Student: The target is a bacterial heterodisulfide reductase subunit A-like protein, possibly a single domain of it, and the binder is a nanobody.

Target sequence: MKKKAILMCSCSFACPSMVNLNFPTFIERVRLEIPHDYMVVHPRLCETNGEALMEDLLKKDGVVYVTAACKIEKQAKLLRDGFQRAGVPMDTHTWKPVSIQFKNTEQAFEDVKKAVEEAGT

Starting nanobody: EVQLVESGGGLVQPGGSLRLSCAASGFTFSDYYMSWVRQAPGKGLEWVATIEDDESDKDYVDSVKGRFTISRDNAKKSLYLQMNSLRAEDTAVYYCAKDPDSYSNKMYRGQGTLVTVSS

The predicted pose of the binder on its target:
């Protein structure tokens, strides 16, 4: 079984598209209720240091990364260079993006839960 | 200095229409997603709509889909919200909002413009 990492982007708690999401509650529900091997809260995964983090993390075999952040298409654009430098394809065997934009806390939690369940098998 | 100035609010009857405008300055408007958020009396902020930097994608909260249209004019550094078929529950202060930049932990928004939907 692959190990599971959950990376959550808080967008500095300042993105207008995420005002319906209670980040403290969301983070704690994920920590307590969703099985995982690694958990990271990052303020801006879309920035250079988020891309660099992903490049380094992707060098480890046997991990599936669930990234809870902006729209999936935007996540793909912003992280593409990190995947390319690591030599890892952007596919569902390694990476399961989840959009938390435009969602309330329950919707975001359920979508992360589903992504982690899918990564388990 | 980021400045966002909303206008176009007012009193309107149910079923009516309003067009909100937002004048932006102090940043490269065409580089950012822009949003409308609103705050009903005694309630918290609610996200209403977001538009990509080039208008290629628009997203709306379910309660306004088919009634509201977000748009932008990057040359005029302006954001718009066309509100049709207004309902009493749309009564709120509407704010134009910009995504944060690299060194800000604060949502940038203007002073807001009041929309009141009442018979």
């Amino acid at each position: 079984m692959k190990k599971k990492a959950i990376l959550m982007c808080s967008c500095s708690f300042a993105c207008p598209s995420m005002v319906n999401l209670n980040f403290p509650t969301f983070i704690e529900r994920v920590r307590l209720e969703i099985p995982h091997d690694y958990m990271v809260v990052h303020p801006r995964l879309c920035e250079t240091n988020g891309e660099a983090l992903m490049e380094d993390l992707l060098k480890k075999d046997g991990v599936v990364y669930v990234t809870a952040a902006c729209k999936i298409e935007k996540q793909a654009k912003l992280l593409r260079d990190g995947f390319q430098r690591a030599g890892v394809p952007m596919d569902t065997h390694t990476w399961k993006p989840v959009s938390i934009q435009f969602k309330n806390t329950e919707q975001a939690f359920e979508d992360v839960k589903k992504a982690v369940e899918e990564a388990g098998t | 200095e980021v400045q966002l100035v909303e206008s176009g609010g007012g009193l309107v009857q149910p079923g009516g229409s309003l067009r909100l405008s937002c004048a932006a300055s102090g940043f490269t408007f065409s580089d950012y997603y822009m949003s409308w958020v609103r705050q009903a009396p005694g309630k918290g902020l609610e996200w209403v709509a977001t538009i990509e930097d080039d208008e290629s994608d628009k997203d709306y909260v379910d309660s306004v889909k088919g009634r509201f249209t977000i748009s932008r004019d990057n040359a005029k550094k302006s954001l718009y919200l066309q509100m049709n078929s207004l309902r009493a529950e749309d009564t709120a202060v509407y704010y134009c909002a910009k995504d944060p930049d690299s060194y800000s932990n604060k949502m940038y928004r203007g002073q807001g413009t009041l929309v009141t939907v009442s018979s």

Where do they meet?

Tutor: At a patch of target loops and helices that includes nonpolar Ala14, Pro16, Val19 and Phe102, and charged Arg44, Glu47, Lys71 and Lys74. Numbering is sequential along each chain, not an antibody scheme. Every structure and binding effect here is computed rather than measured.

Student: The first trial makes Thr50Val and Asp101Phe in the binder. Is predicted binding up, down or flat?

Tutor: Down. At the start, Thr50 in CDR2 rests against target Phe102, and Asp101 in CDR3 has a backbone hydrogen bond with target Arg44. The variant cannot be placed reliably, and neither mutation can be blamed alone.

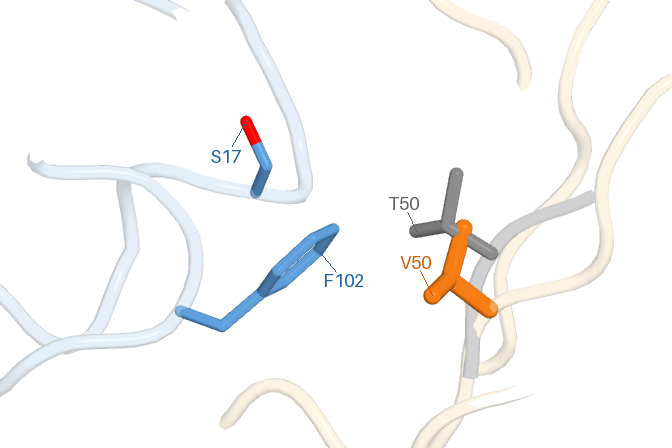
Thr50Val near target Ser17 and Phe102, with the old side chain gray, the new one orange and target residues blue. Only one of the repeated predictions is pictured each time, with dashes for its possible hydrogen bonds; a bond that most other predictions lack is treated as absent in the text.

Student: What's the predicted binding outcome of Ser104Arg?

Tutor: A reduction. Ser104 in CDR3 has a backbone hydrogen bond with target Arg44, whereas arginine only grazes target Ser12 and Arg44. Binder Thr50 also loses target Phe102, and binder Glu52 loses its salt bridge to target Lys71. A long cation near another arginine may shift the whole binder.

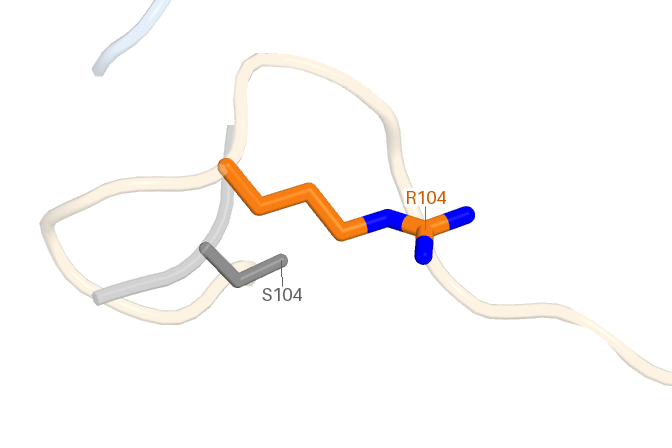
Ser104Arg, with no target residue near enough to draw.

Student: Would Pro100Glu with Asn105Thr be a predicted gain or loss?

Tutor: A large loss. In CDR3, Pro100 nestles against target Ala14, Cys15 and Arg44, while Asn105 brushes target Ser12 and Ala14. No dependable complex emerges. Replacing a rigid, nonpolar ring with a flexible acid is a plausible cause, though this trial doesn't isolate it.

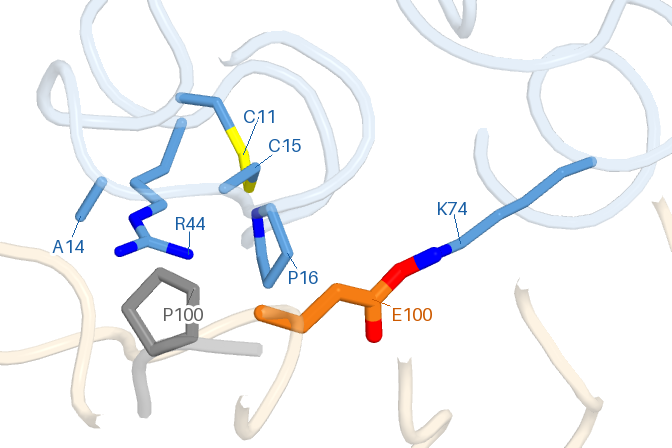
Pro100Glu amid target residues including Ala14, Cys15 and Arg44.

Student: Is Met107Glu a modelled improvement or a regression against the best design so far?

Tutor: A regression. Met107 in CDR3 covers target Ala14, Pro16 and Val19. The glutamate's placement is uncertain, but that nonpolar surface probably cannot repay the cost of stripping water from a charge.

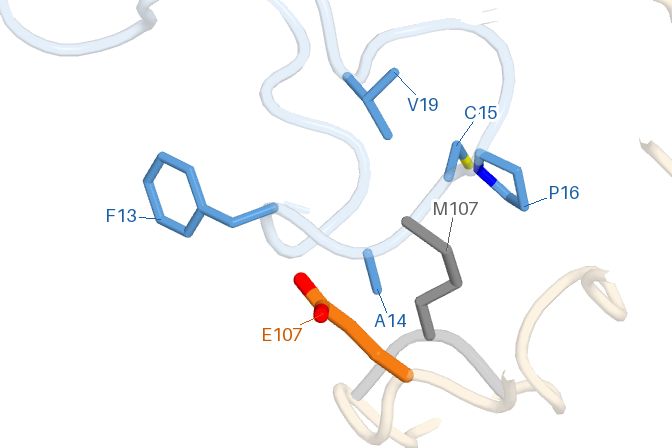
Met107Glu beside target residues including Ala14, Pro16 and Val19.

Student: How does computed binding shift, if at all, with Ala97Ser and Asp101Ser?

Tutor: It doesn't shift appreciably. In CDR3, Ser97 sits against target Pro16 as alanine does, and Ser101 keeps the backbone hydrogen bond with target Arg44. Binder Asp99 gains a salt bridge to target Lys74, and binder Tyr103 meets target Glu47, without net benefit. Neither mutation is kept.

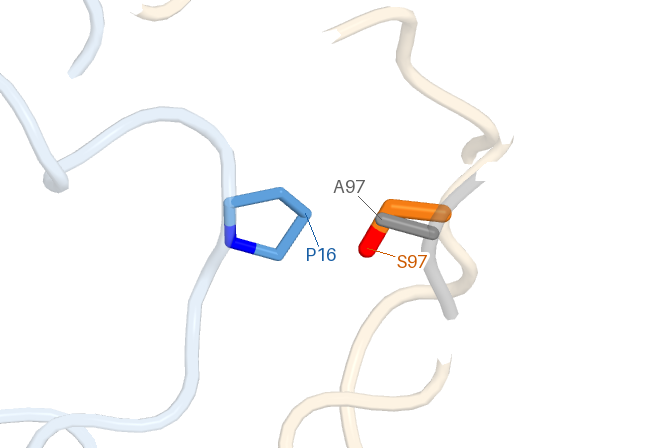
Ala97Ser beside target Pro16.

Student: What do Asp59Phe and Met107Tyr do to predicted affinity?

Tutor: They lower it sharply. Asp59 in CDR2 forms a salt bridge with target Lys71 and leans on target Phe102. Phenylalanine cannot make that bridge, and tyrosine may fit around target Pro16 less easily than flexible methionine. With no trustworthy structure, either or both could be responsible.

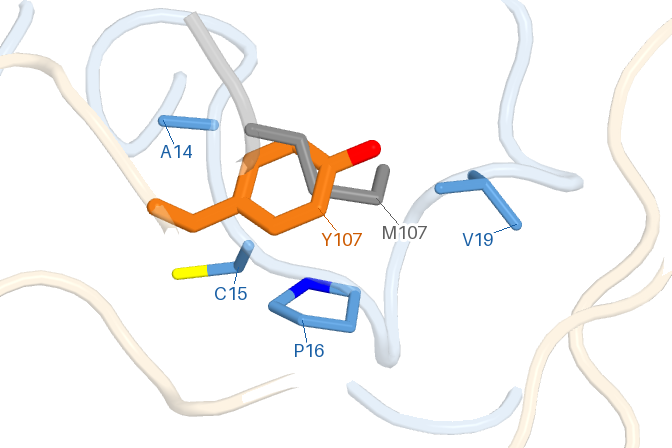
Met107Tyr with target Ala14, Cys15, Pro16 and Val19.

Student: Up, down or flat: predicted binding after Ser35Arg and Asn105Ser?

Tutor: Far down. Ser35 in CDR1 lies against target Pro16, whereas binder Asn105 is peripheral. The variant has no convincing fit, perhaps because arginine needs much more room than serine.

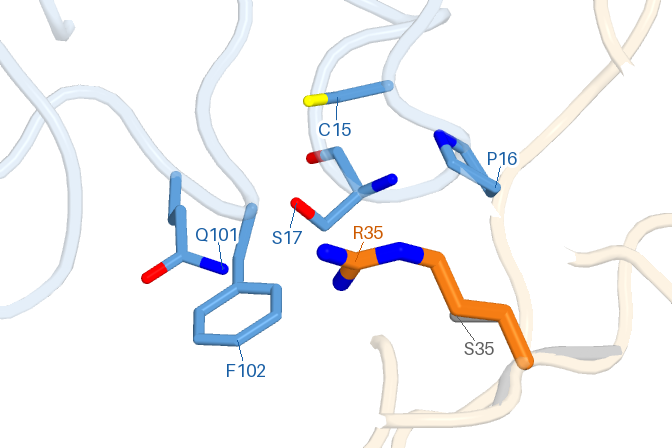
Ser35Arg laid onto the earlier design's pose, near target residues including Pro16, Ser17 and Phe102.

Student: What's the computed outcome of Asn105Ile alone?

Tutor: An improvement, making this the best design so far. Asparagine lightly touches target Ser12 and Ala14, and isoleucine just skims that serine, so the contacts don't explain the gain. Asn105Ile is carried forward.

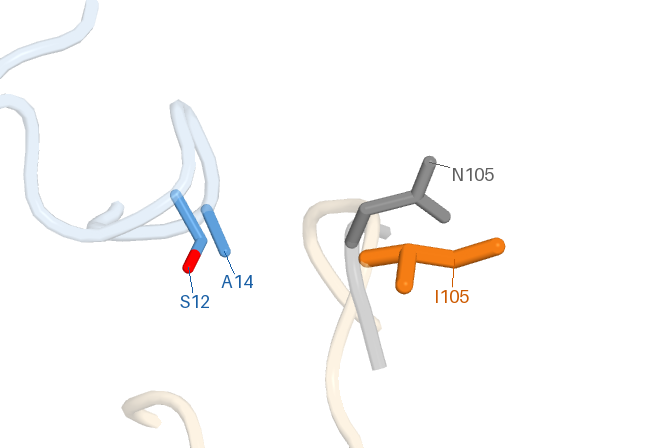
Asn105Ile with target Ser12 and Ala14.

Student: Would adding Asp99Val and Asp101Tyr be a gain or a loss in modelled binding?

Tutor: A large loss. Asp99 in CDR3 grazes target Cys15 and Pro16, and Asp101 has its backbone bond with target Arg44. The new contacts are uncertain. Both trials with an aromatic at binder position 101 fare worse while the serine variant holds level, so bulk may be unwelcome, but each includes another mutation.

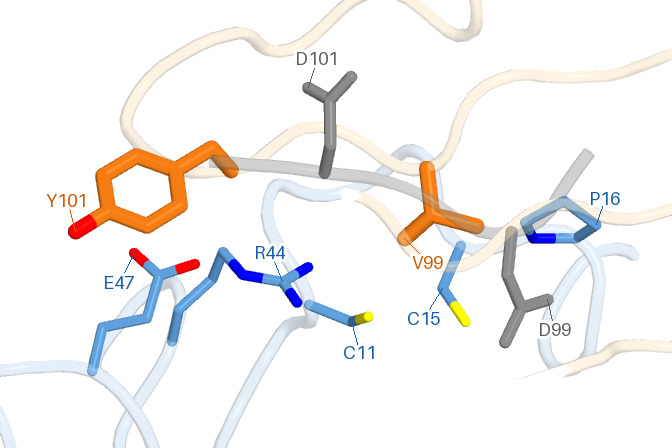
Asp101Tyr and Asp99Val near target residues including Cys15, Pro16 and Arg44.

Student: Is Ser102Lys a predicted improvement or a regression?

Tutor: Neither; it performs on par. This CDR3 serine hydrogen-bonds to target Glu47 in the starting design, but only brushes target Arg44 and Glu47 in the best design so far. Lysine does likewise, forming no salt bridge. Binder framework Leu45 picks up contact with target Val19, yet serine stays.

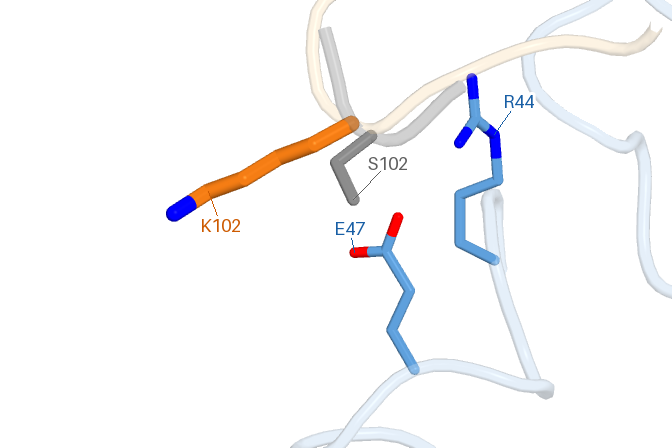
Ser102Lys with target Arg44 and Glu47.

Student: Can you tell me how predicted binding shifts with Ala97Glu and Lys106Gly?

Tutor: It shifts steeply downward. Ala97 abuts target Pro16, while Lys106 in CDR3 hardly reaches target Ala14. The variant finds no reliable placement. Glutamate may be too large and charged where alanine and serine fit, and glycine may loosen the loop.

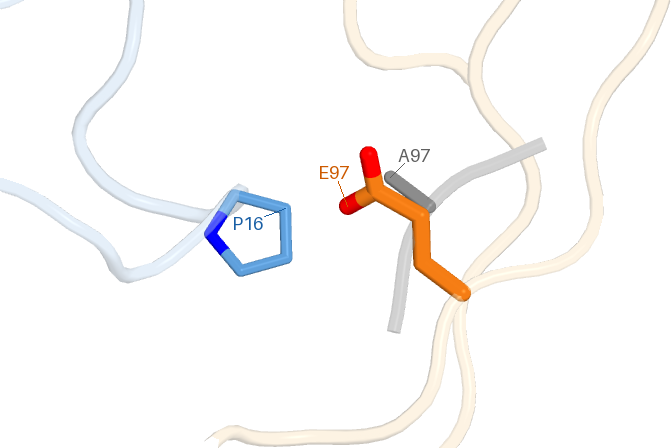
Ala97Glu beside target Pro16.

Student: What do Tyr33Asp and Ser102Tyr do to expected affinity?

Tutor: They raise it. Tyr33 in CDR1 lies against target Lys74 at the start but by now has no steady contact; aspartate forms a salt bridge with that lysine. Binder Tyr102 settles against target Glu47, which serine only skims. Charge pairing and a broader side chain could each contribute, and both mutations join Asn105Ile.

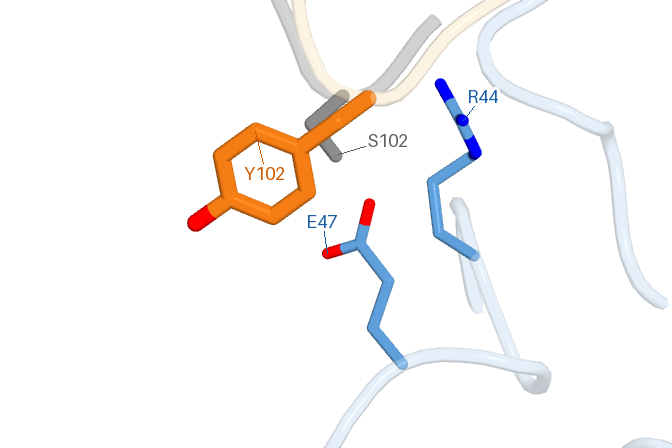
Ser102Tyr with target Arg44 and Glu47.

Student: After Glu52Gln and Lys106Met, is computed binding up, down or flat?

Tutor: Flat. In CDR2, Glu52's salt bridge with target Lys71 becomes a faint touch from glutamine. Lys106 grazes target Phe13 and Ala14, and methionine only the latter. The bridge may be dispensable, or the mutations may offset each other. Neither is kept.

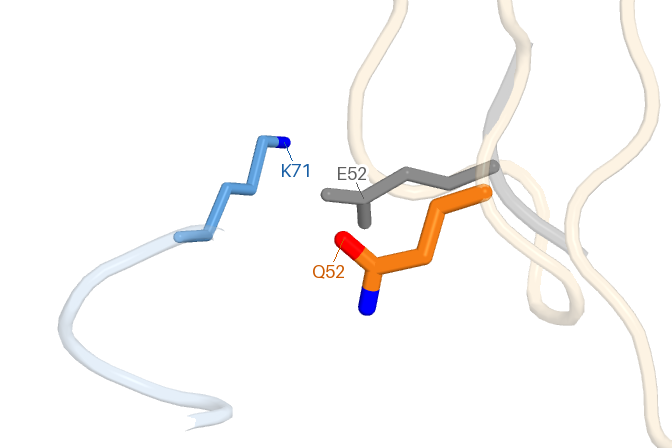
Glu52Gln beside target Lys71.

Student: What's the predicted outcome of Lys98Asn?

Tutor: A large reduction. Lys98 in CDR3 scarcely touches target Ala14 and Pro16, yet the variant has no credible bound arrangement. Such light contacts don't account for the drop.

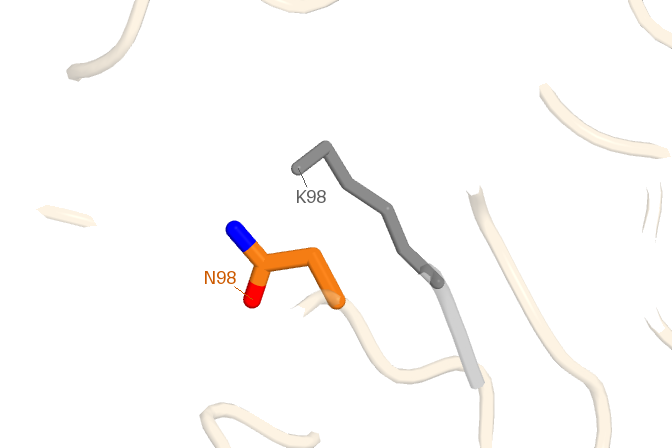
Lys98Asn, with no target residue within drawing range.

Student: Would Lys98Leu be a gain or a loss in the predictions?

Tutor: A loss, again large. Leucine retains only a glancing contact with target Pro16. Since polar and nonpolar replacements both suffer, lysine's length or charge may support the shape of CDR3.

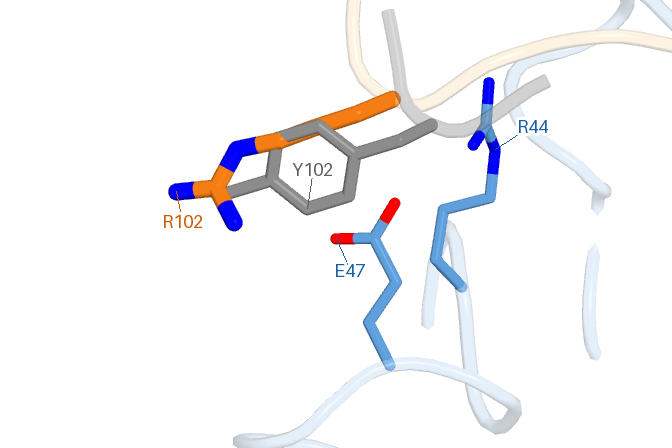
Tyr102Arg with target Arg44 and Glu47.

Student: One trial falls between those two lysine mutations: Tyr102Arg. Is it a predicted improvement or a regression?

Tutor: Neither; it is on par with the best design so far. Tyrosine rests on target Glu47, while arginine only brushes target Arg44 and Glu47. As with lysine here, a nearby opposite charge yields no salt bridge. The contacts don't explain why losing the ring costs so little. The binder keeps both Tyr102 and Lys98.

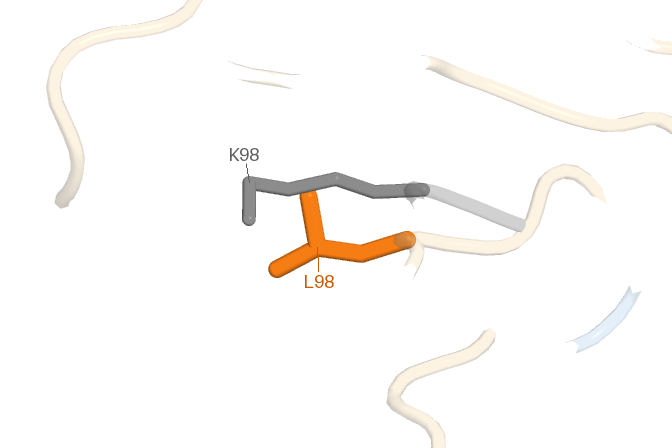
Lys98Leu, with no target residue close enough to show.

Student: How does modelled binding shift with Thr50Ile and Ser104Thr?

Tutor: It shifts downward. Ile50 still meets target Phe102, and Thr104 keeps the backbone bond with target Arg44. Binder Leu45 gains target Val19, but binder Asp59 loses target Phe102. Both trials that remove Thr50's hydroxyl fare worse, so it may matter, although neither isolates it.

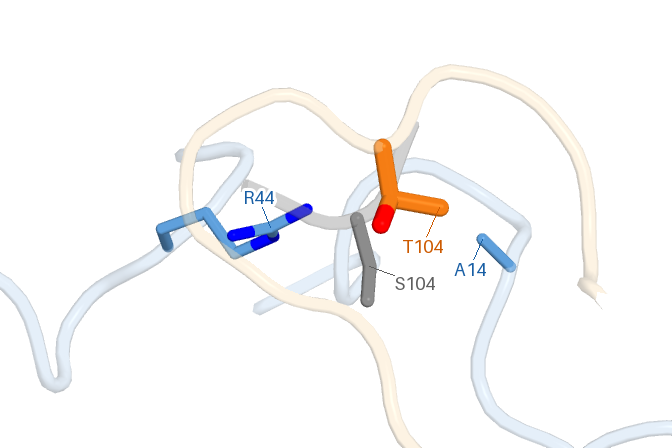
Ser104Thr with target Ala14 and Arg44.

Student: What does Asp59Tyr do to predicted affinity?

Tutor: It raises it, and the mutation is kept. Asp59 by now touches target Phe102 without its original salt bridge, and tyrosine keeps that contact, plausibly offering more surface to the aromatic ring. Binder framework Trp47 gains target Pro16, while binder Asp33 loses its bridge to target Lys74. The earlier loss with Asp59Phe includes Met107Tyr and a different background, so it doesn't rule out aromatics here.

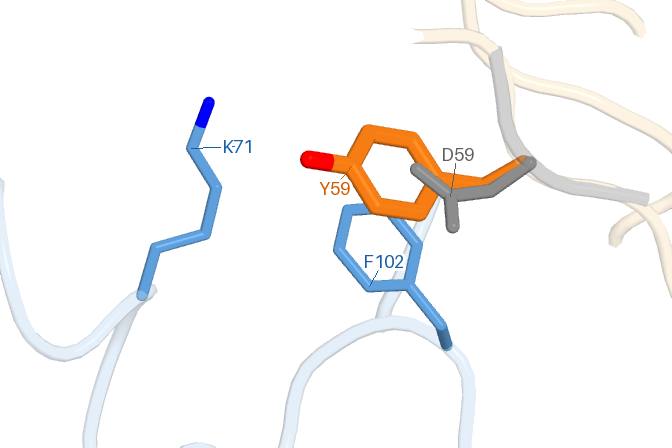
Asp59Tyr with target Lys71 and Phe102.

Student: Which design is best overall?

Tutor: The one carrying Tyr33Asp, Asp59Tyr, Ser102Tyr and Asn105Ile. It is predicted to bind far better than the start, with a confidently modelled interface.

Final sequence: EVQLVESGGGLVQPGGSLRLSCAASGFTFSDYDMSWVRQAPGKGLEWVATIEDDESDKYYVDSVKGRFTISRDNAKKSLYLQMNSLRAEDTAVYYCAKDPDYYSIKMYRGQGTLVTVSS

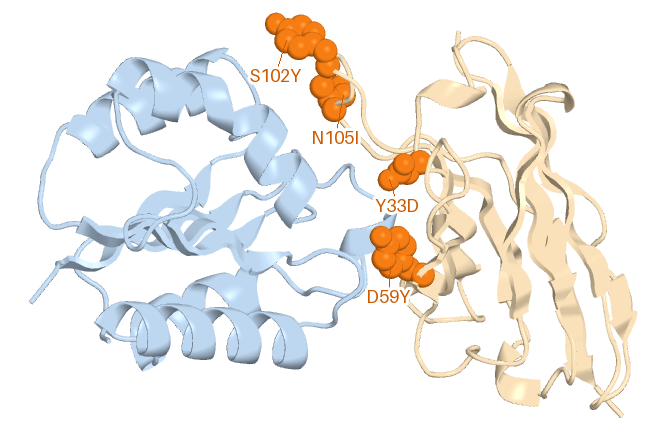
The whole final complex, with the target pale blue, the binder pale orange and side chains that differ from the start as orange spheres.

Student: So what does this target want from a binder?

Tutor: The predictions favor a snug, uncharged surface around target Ala14 and Pro16: small binder residues at 35 and 97, with nonpolar Val37, Trp47, Pro100 and Met107. Target Phe102 suits binder Trp47, Thr50 and Tyr59. Binder positions 101 and 104 make backbone hydrogen bonds with target Arg44 and seem to prefer compact, polar side chains.

Acidic binder Asp33 and Glu52 both pair with target Lys71 in the final model, although Glu52 also lies near the like charge of target Glu73. Binder position 102 tolerates several side chains, while Lys98 and Ile105 are favored despite little direct contact. The predictions argue against replacing binder Lys98, crowding target Pro16 with bulk or charge, and putting large side chains at binder positions 101 and 104.